A tryptophan in a loop, flanked by a proline and two tyrosines, is the landmark of the site we are looking at. It belongs to a MADF domain-containing protein from Acanthoscelides obtectus, and beside it runs a hydrophobic patch with charged residues around its rim. Our starting design is a 65-residue minibinder with an acidic tail and two helices. Every structure and binding effect here is computed, and none is measured.

Here is the target: MSASIEWTHGAIEKLIDLYRQKPELWDPKDKTYHIKTKKHDAWTNISLDMGIDVDAVKSKITSLLSSYRREKGKMKKSTGTGKGRSK

And here is the starting binder: EEEEDEDDDDESDREELRAAIALFKILISVLKERIKQAKDPEERKALESSLKIAQQTLASLLKQQ

A model of the two together, with the target as the first chain:
Amino acid sequence: MSASIEWTHGAIEKLIDLYRQKPELWDPKDKTYHIKTKKHDAWTNISLDMGIDVDAVKSKITSLLSSYRREKGKMKKSTGTGKGRSK
Amino acid sequence: EEEEDEDDDDESDREELRAAIALFKILISVLKERIKQAKDPEERKALESSLKIAQQTLASLLKQQ
Repeated sequence: MSASIEWTHGAIEKLIDLYRQKPELWDPKDKTYHIKTKKHDAWTNISLDMGIDVDAVKSKITSLLSSYRREKGKMKKSTGTGKGRSK
Repeated sequence: EEEEDEDDDDESDREELRAAIALFKILISVLKERIKQAKDPEERKALESSLKIAQQTLASLLKQQ
């Protein structure tokens, strides 16, 4: 089996929920949001809970965001338009 | 005109906020899919509770935008 991490929906859910529980990573109103060591500690804690390296955690977050933003750009296209008026 | 009286990290803070919003929307989508596929009522109940929390978090964050 590959040495890569299995990113099941369950693993993705756990990752983002752990992130949600660390407002220093995303909430500008959090008192520790501007403190880089607190952000580093938060990522370390997520890494420990997931059982994977911080680099793998951050890489997955980046991948999820890239995929989401690409799919969001496609949302204005209606379904079924591939039929057209080809008569 | 806004010359230069904003803080120096404002753009980074906005990007992190956008990233968080996107991630929470992904979380909600994944939770909804897992609820659909859950076979164990206990697991489904836990997933629904997690979904409610994620939705509340997203709603609160959107008010800060």

The binder's first helix lies along the patch, with Leu23 and Phe24 near the middle, while its second helix reaches the target's Arg20 and Trp26. Each round mutates the baseline, meaning the best design so far.

## Round 1: positions 23, 33 and 34

Modeling suggests that, upon Leu23Trp, Glu33Asn and Arg34His, the binder loses much of its affinity. No reliable pose emerges, so we have only the old contacts to go on. Leu23 sits among the target's Ile16, Tyr19, Ile61 and Leu65, where tryptophan may be too large, and histidine is unlikely to keep Arg34's salt bridge to target Glu13. Glu33 only grazes the target.

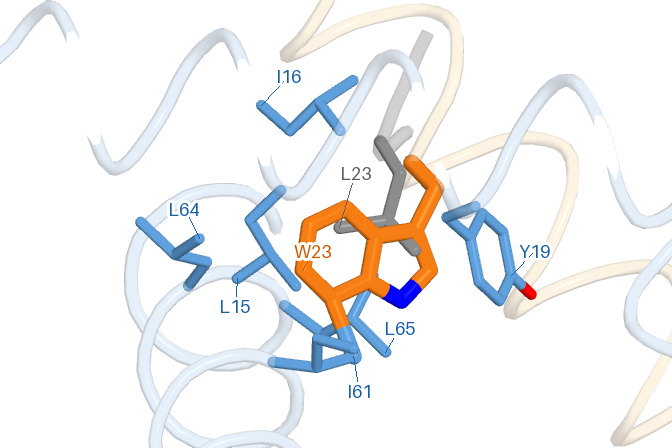
Leu23Trp near target Ile16, Tyr19, Ile61 and Leu65, with the old side chain gray, the new one orange and the target's residues blue. Dashes in these pictures mark polar contacts in a single prediction; the discussion ignores those that don't recur across predictions.

## Round 2: positions 16, 30 and 57

Prediction places Glu16Gln, Val30Leu and Thr57Ser about level with the baseline, which we keep. Binder position 16 trades a salt bridge with target Lys39 for hydrogen bonds to target Tyr19 and the Leu25 backbone. Leu30 extends beyond target His9 to Ile12 and Glu13, while Ser57 leaves target Trp26 and hydrogen-bonds to Arg20. Gains and losses may simply cancel.

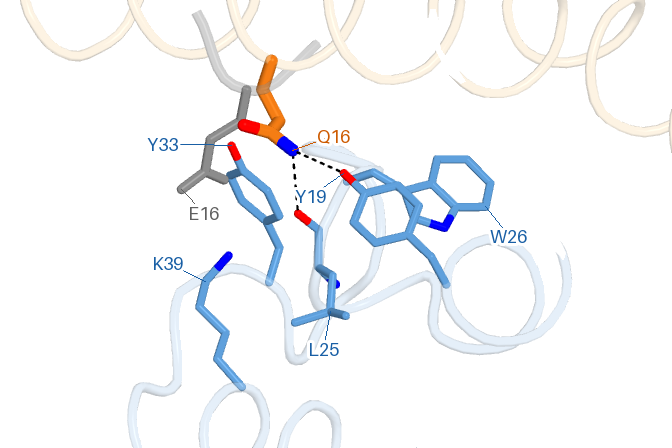
Glu16Gln with target Tyr19, Leu25, Trp26, Tyr33 and Lys39.

## Round 3: positions 24, 27 and 31

With Phe24Lys, Leu27Met and Leu31Trp, the binder's predicted hold loosens sharply, and its placement becomes uncertain. In the baseline, Phe24 rests against the target's Tyr19, Arg20 and Trp26, and both leucines touch target Glu13. Replacing that ring with a positive charge beside an arginine is a plausible culprit, though three things change at once.

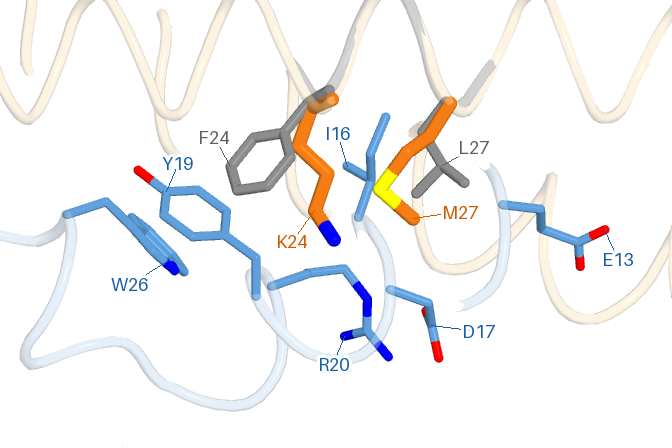
Leu27Met and Phe24Lys, overlaid on the earlier pose, near target Glu13, Ile16, Tyr19, Arg20 and Trp26.

## Round 4: position 34

Judged against the baseline, Arg34Pro confers weaker predicted binding. The arginine lies against the target's His9 and Gly10 and forms a salt bridge with Glu13, whereas proline makes no lasting contact. Proline also lacks the backbone hydrogen a helix needs, so the cost could come from both the lost contacts and a disturbed helix.

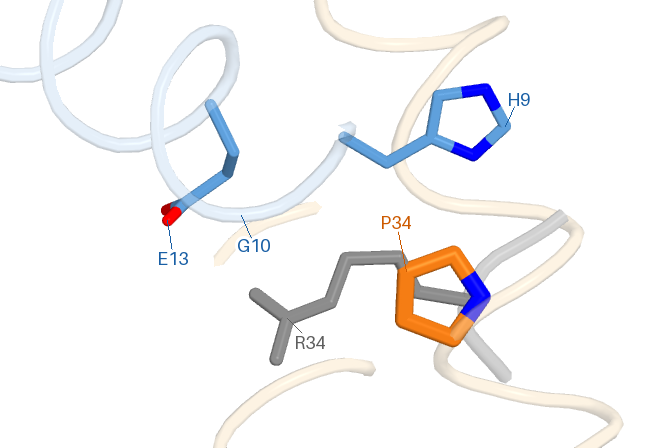
Arg34Pro beside target His9, Gly10 and Glu13.

## Round 5: position 50

For Ser50Met, the prediction is strongly unfavorable. This serine on the second helix just brushes target Glu13, and methionine reaches target Asp17. Elsewhere, binder Glu15 loses its salt bridge to target Arg69, and binder Arg34 and Thr57 lose packing. Perhaps the longer side chain nudges the whole binder out of position.

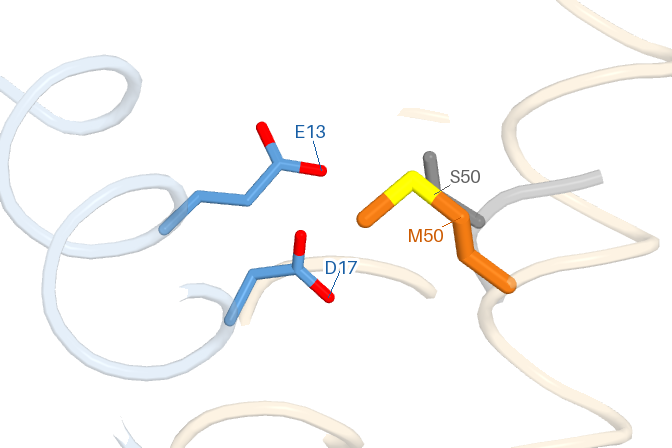
Ser50Met near target Glu13 and Asp17.

## Round 6: positions 17, 22 and 30

Next come Leu17Phe, Ala22Trp and Val30Asn, and the result is a far looser predicted binder. Phe17 finds the target's Trp26, Asp27 and Pro28, where leucine had no stable contact. Trp22 adds target Ser67 to Tyr68, and Asn30 shifts from target His9 to Glu13. But binder Glu15 and Glu16 both lose their salt bridges, suggesting that the added bulk changes how the helix sits.

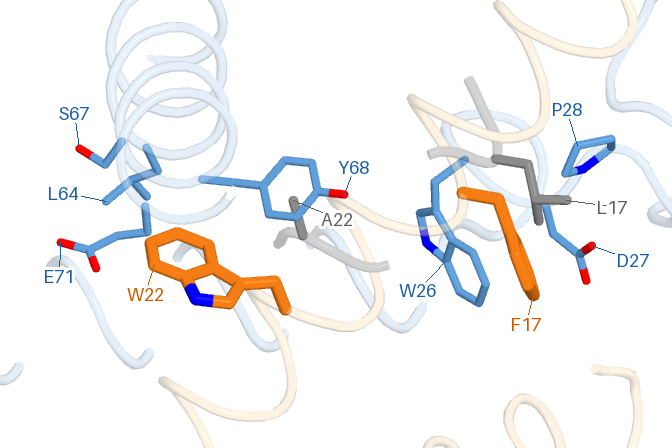
Ala22Trp and Leu17Phe with target Trp26, Asp27, Pro28, Ser67 and Tyr68.

## Round 7: positions 13, 16 and 24

Upon Asp13Phe, Glu16Met and Phe24Tyr, modeling suggests a steep loss of affinity, with no dependable pose. The first two mutations remove the acidic groups that hydrogen-bond to target Tyr33. The third adds a hydroxyl to the ring lying against target Tyr19, Arg20 and Trp26, where room may be scarce. We cannot separate these effects.

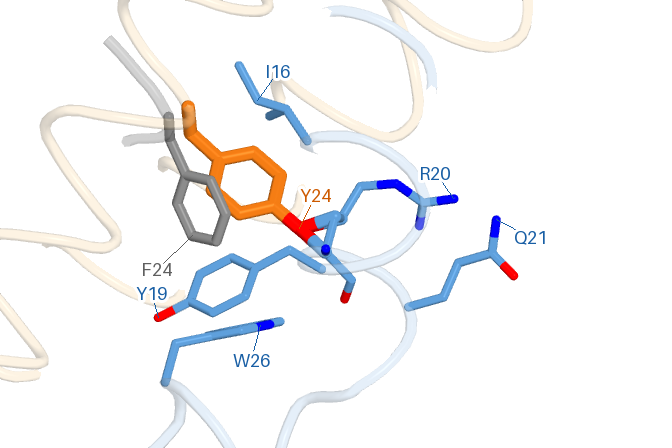
Phe24Tyr among target Ile16, Tyr19, Arg20 and Trp26.

## Round 8: positions 17, 27 and 54

The calculation places Leu17Phe, Leu27Val and Ala54Leu far below the baseline. Phe17 touches target Pro28, Val27 keeps leucine's partners, target Glu13 and Ile16, and position 54 still only skims target Arg20. Those contacts explain little. However, binder Phe24, Ile26 and Thr57 lose target Tyr19, Ile16 and Trp26 respectively, which hints at a poorer fit across the center.

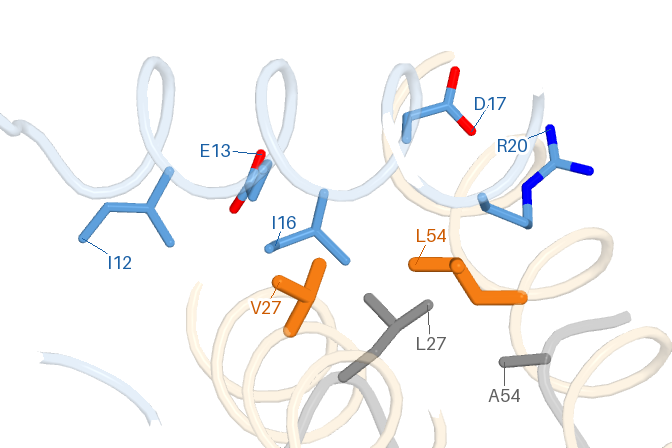
Leu27Val and Ala54Leu near target Glu13, Ile16, Asp17 and Arg20.

## Round 9: positions 23, 24 and 34

With Leu23Phe, Phe24Met and Arg34Lys, the modeled grip slackens greatly, and no convincing complex forms. These mutations look conservative, since two stay hydrophobic and one stays positive. Yet they reshape both central residues and shorten the partner of target Glu13. The site may care about shape as well as chemical class.

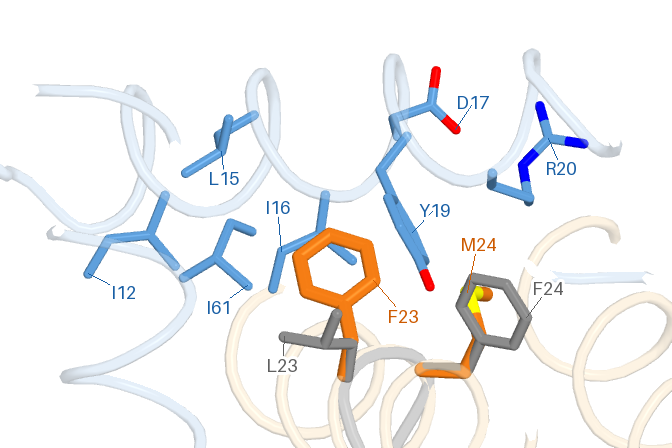
Leu23Phe and Phe24Met, superimposed on the earlier pose, near target Ile16, Tyr19, Arg20 and Ile61.

## Round 10: positions 23, 24 and 64

Compared with the baseline, Leu23Ser, Phe24Leu and Gln64Arg confer much weaker predicted binding, again without a trustworthy pose. Serine would leave the space by target Ile61 and Leu65 underfilled, and leucine offers target Trp26 no aromatic ring. Binder Gln64 lies against target Lys29, so arginine there could add repulsion.

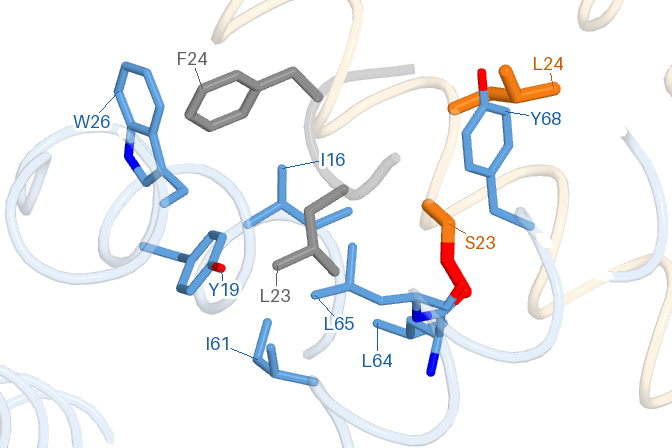
Leu23Ser and Phe24Leu with target Ile16, Tyr19, Trp26, Ile61 and Leu65.

## Round 11: positions 15, 16 and 20

For Glu15Asp, Glu16Asp and Ala20Trp, the computed effect is highly unfavorable, and the pose is unresolved. The aspartates keep their charge but have less reach toward target Arg69 and Lys39. Binder Ala20 already touches target Tyr19 and Trp26 with just a methyl group, so a tryptophan probably crowds them.

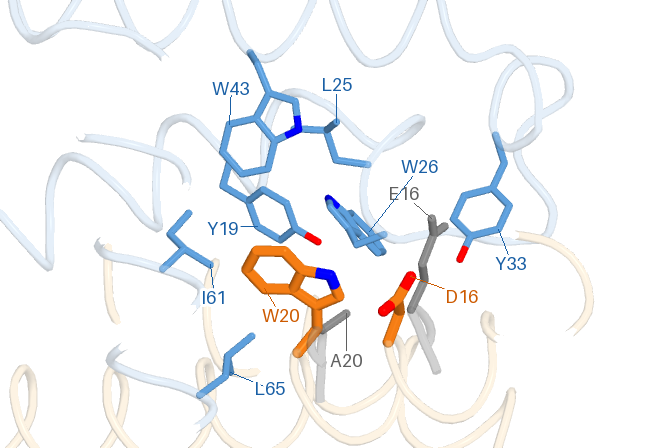
Ala20Trp and Glu16Asp near target Tyr19, Leu25, Trp26 and Tyr33.

## Round 12: positions 16, 57 and 61

Now we evaluate Glu16Ser, Thr57Ser and Leu61Ala, and get a tighter predicted binder, which becomes the baseline. Ser16 keeps the hydrogen bond to target Tyr33 without the Lys39 salt bridge. Ser57 hydrogen-bonds to target Arg20, Ala61 nearly lets go of target Trp26, and binder Asp13 gains target Pro28.

Smaller side chains may let the binder settle against this loop. Thr57Ser made the same bond in round 2 with no net gain, so we cannot credit it alone.

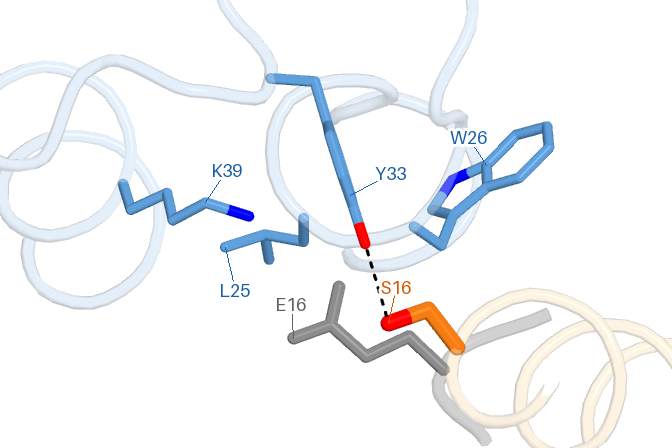
Glu16Ser beside target Leu25, Trp26, Tyr33 and Lys39.

## Round 13: position 31

Modeling suggests that Leu31Pro costs the binder a great deal of affinity. Leucine lies against target Glu13, and proline hardly reaches it. Binder Val30 picks up that glutamate, but Arg34 stops packing against it. As in round 4, a proline probably distorts the helix that carries most of the interface.

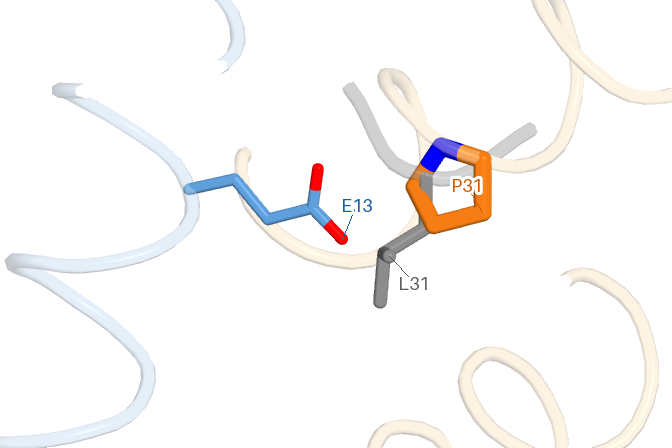
Leu31Pro next to target Glu13.

## Round 14: position 33

The prediction puts Glu33Ile above the baseline, and we carry it forward. Glutamate only grazes target His9, while isoleucine packs against it. This mutation comes alone, so it earns the credit, most likely because a branched hydrocarbon covers the histidine ring better than a flexible, solvent-loving acid does.

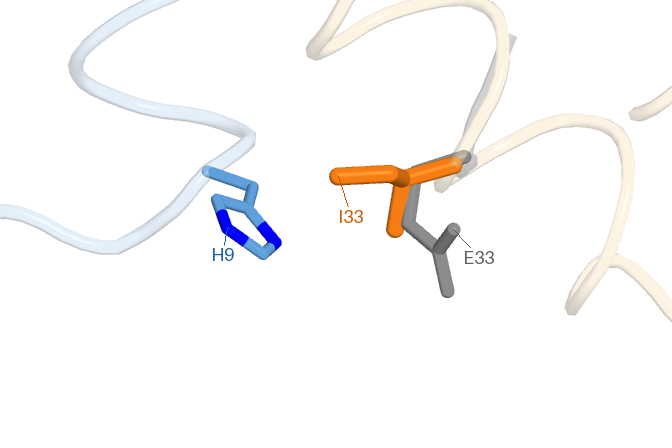
Glu33Ile beside target His9.

## Round 15: positions 13, 22 and 37

With Asp13Ala, Ala22Glu and Gln37Arg, the predicted hold tightens, and all three join the baseline. Alanine at binder position 22 touches only target Tyr68. Glutamate also lies along Leu65 and Arg69 and forms a salt bridge with that arginine. Ala13 keeps target Pro28 but gives up the Tyr33 hydrogen bond, and Arg37 newly skims target His9. Glu22 is the likeliest contributor, though it is never tested alone.

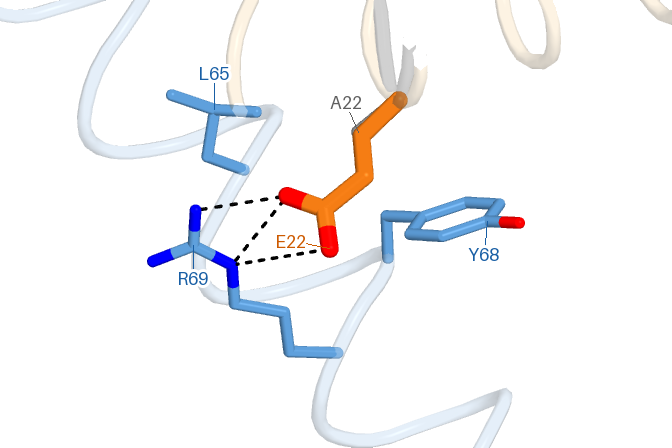
Ala22Glu with target Leu65, Tyr68 and Arg69.

## Round 16: positions 23, 27 and 53

Against this baseline, Leu23Lys, Leu27Met and Ile53Val confer greatly diminished predicted binding, with no credible pose. Lysine would bury a charge where Leu23 meets the target's hydrophobic patch, which seems the most serious change. Methionine alters the fit against target Glu13 and Ile16, while binder Ile53 has little contact with target Arg20 to lose.

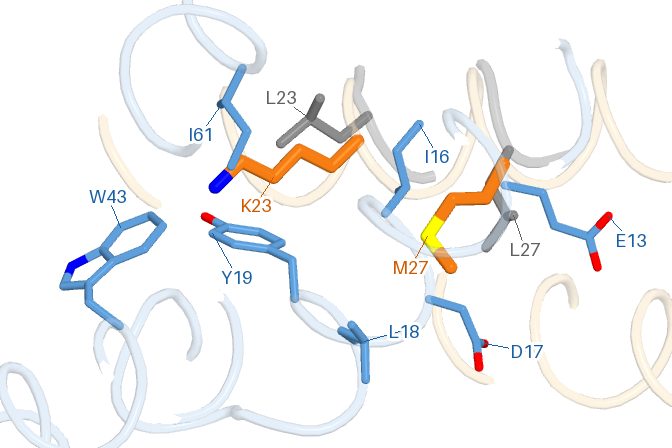
Leu23Lys and Leu27Met, placed on the earlier pose, near target Glu13, Ile16, Tyr19 and Ile61.

## What the target asks of a binder

The best design comes from round 15 and carries Asp13Ala, Glu16Ser, Ala22Glu, Glu33Ile, Gln37Arg, Thr57Ser and Leu61Ala. It is predicted to bind far better than the start, with a confidently modeled interface.

Its sequence is: EEEEDEDDDDESARESLRAAIELFKILISVLKIRIKRAKDPEERKALESSLKIAQQSLASALKQQ

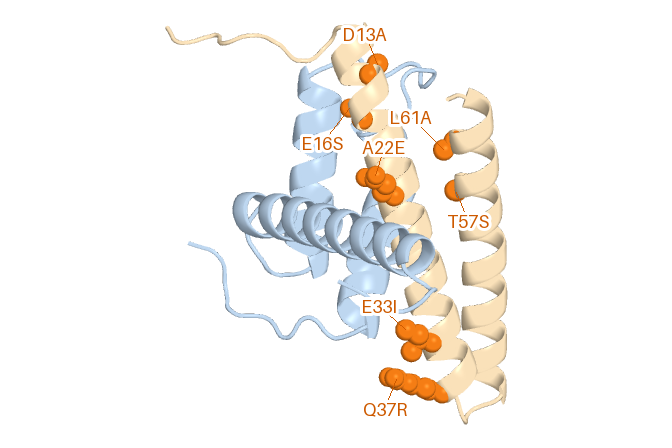
The final complex, with the target pale blue, the binder pale orange and the side chains that differ from the start as orange spheres.

The predictions favor a hydrophobic center on the binder's first helix: Leu23 among target Ile16, Tyr19, Ile61 and Leu65, Phe24 against target Arg20 and Trp26, and Ile26 and Leu27 over target Ile16. Every variant that changes position 23, 24 or 27 fares far worse, although always alongside other mutations.

Around that center, they favor binder Glu15 and Glu22 facing target Arg69, Arg34 facing target Glu13, and a nonpolar Ile33 on target His9. Near the target's Trp26 loop and Arg20, the best design stays small, with alanines at 13, 20 and 61 and serines at 16 and 57 that hydrogen-bond to target Tyr33 and Arg20.

The predictions argue against proline in the first helix and methionine at binder position 50. More tentatively, they discourage a charge or a new shape at 23 and 24, and large aromatic side chains at 17, 20 and 22.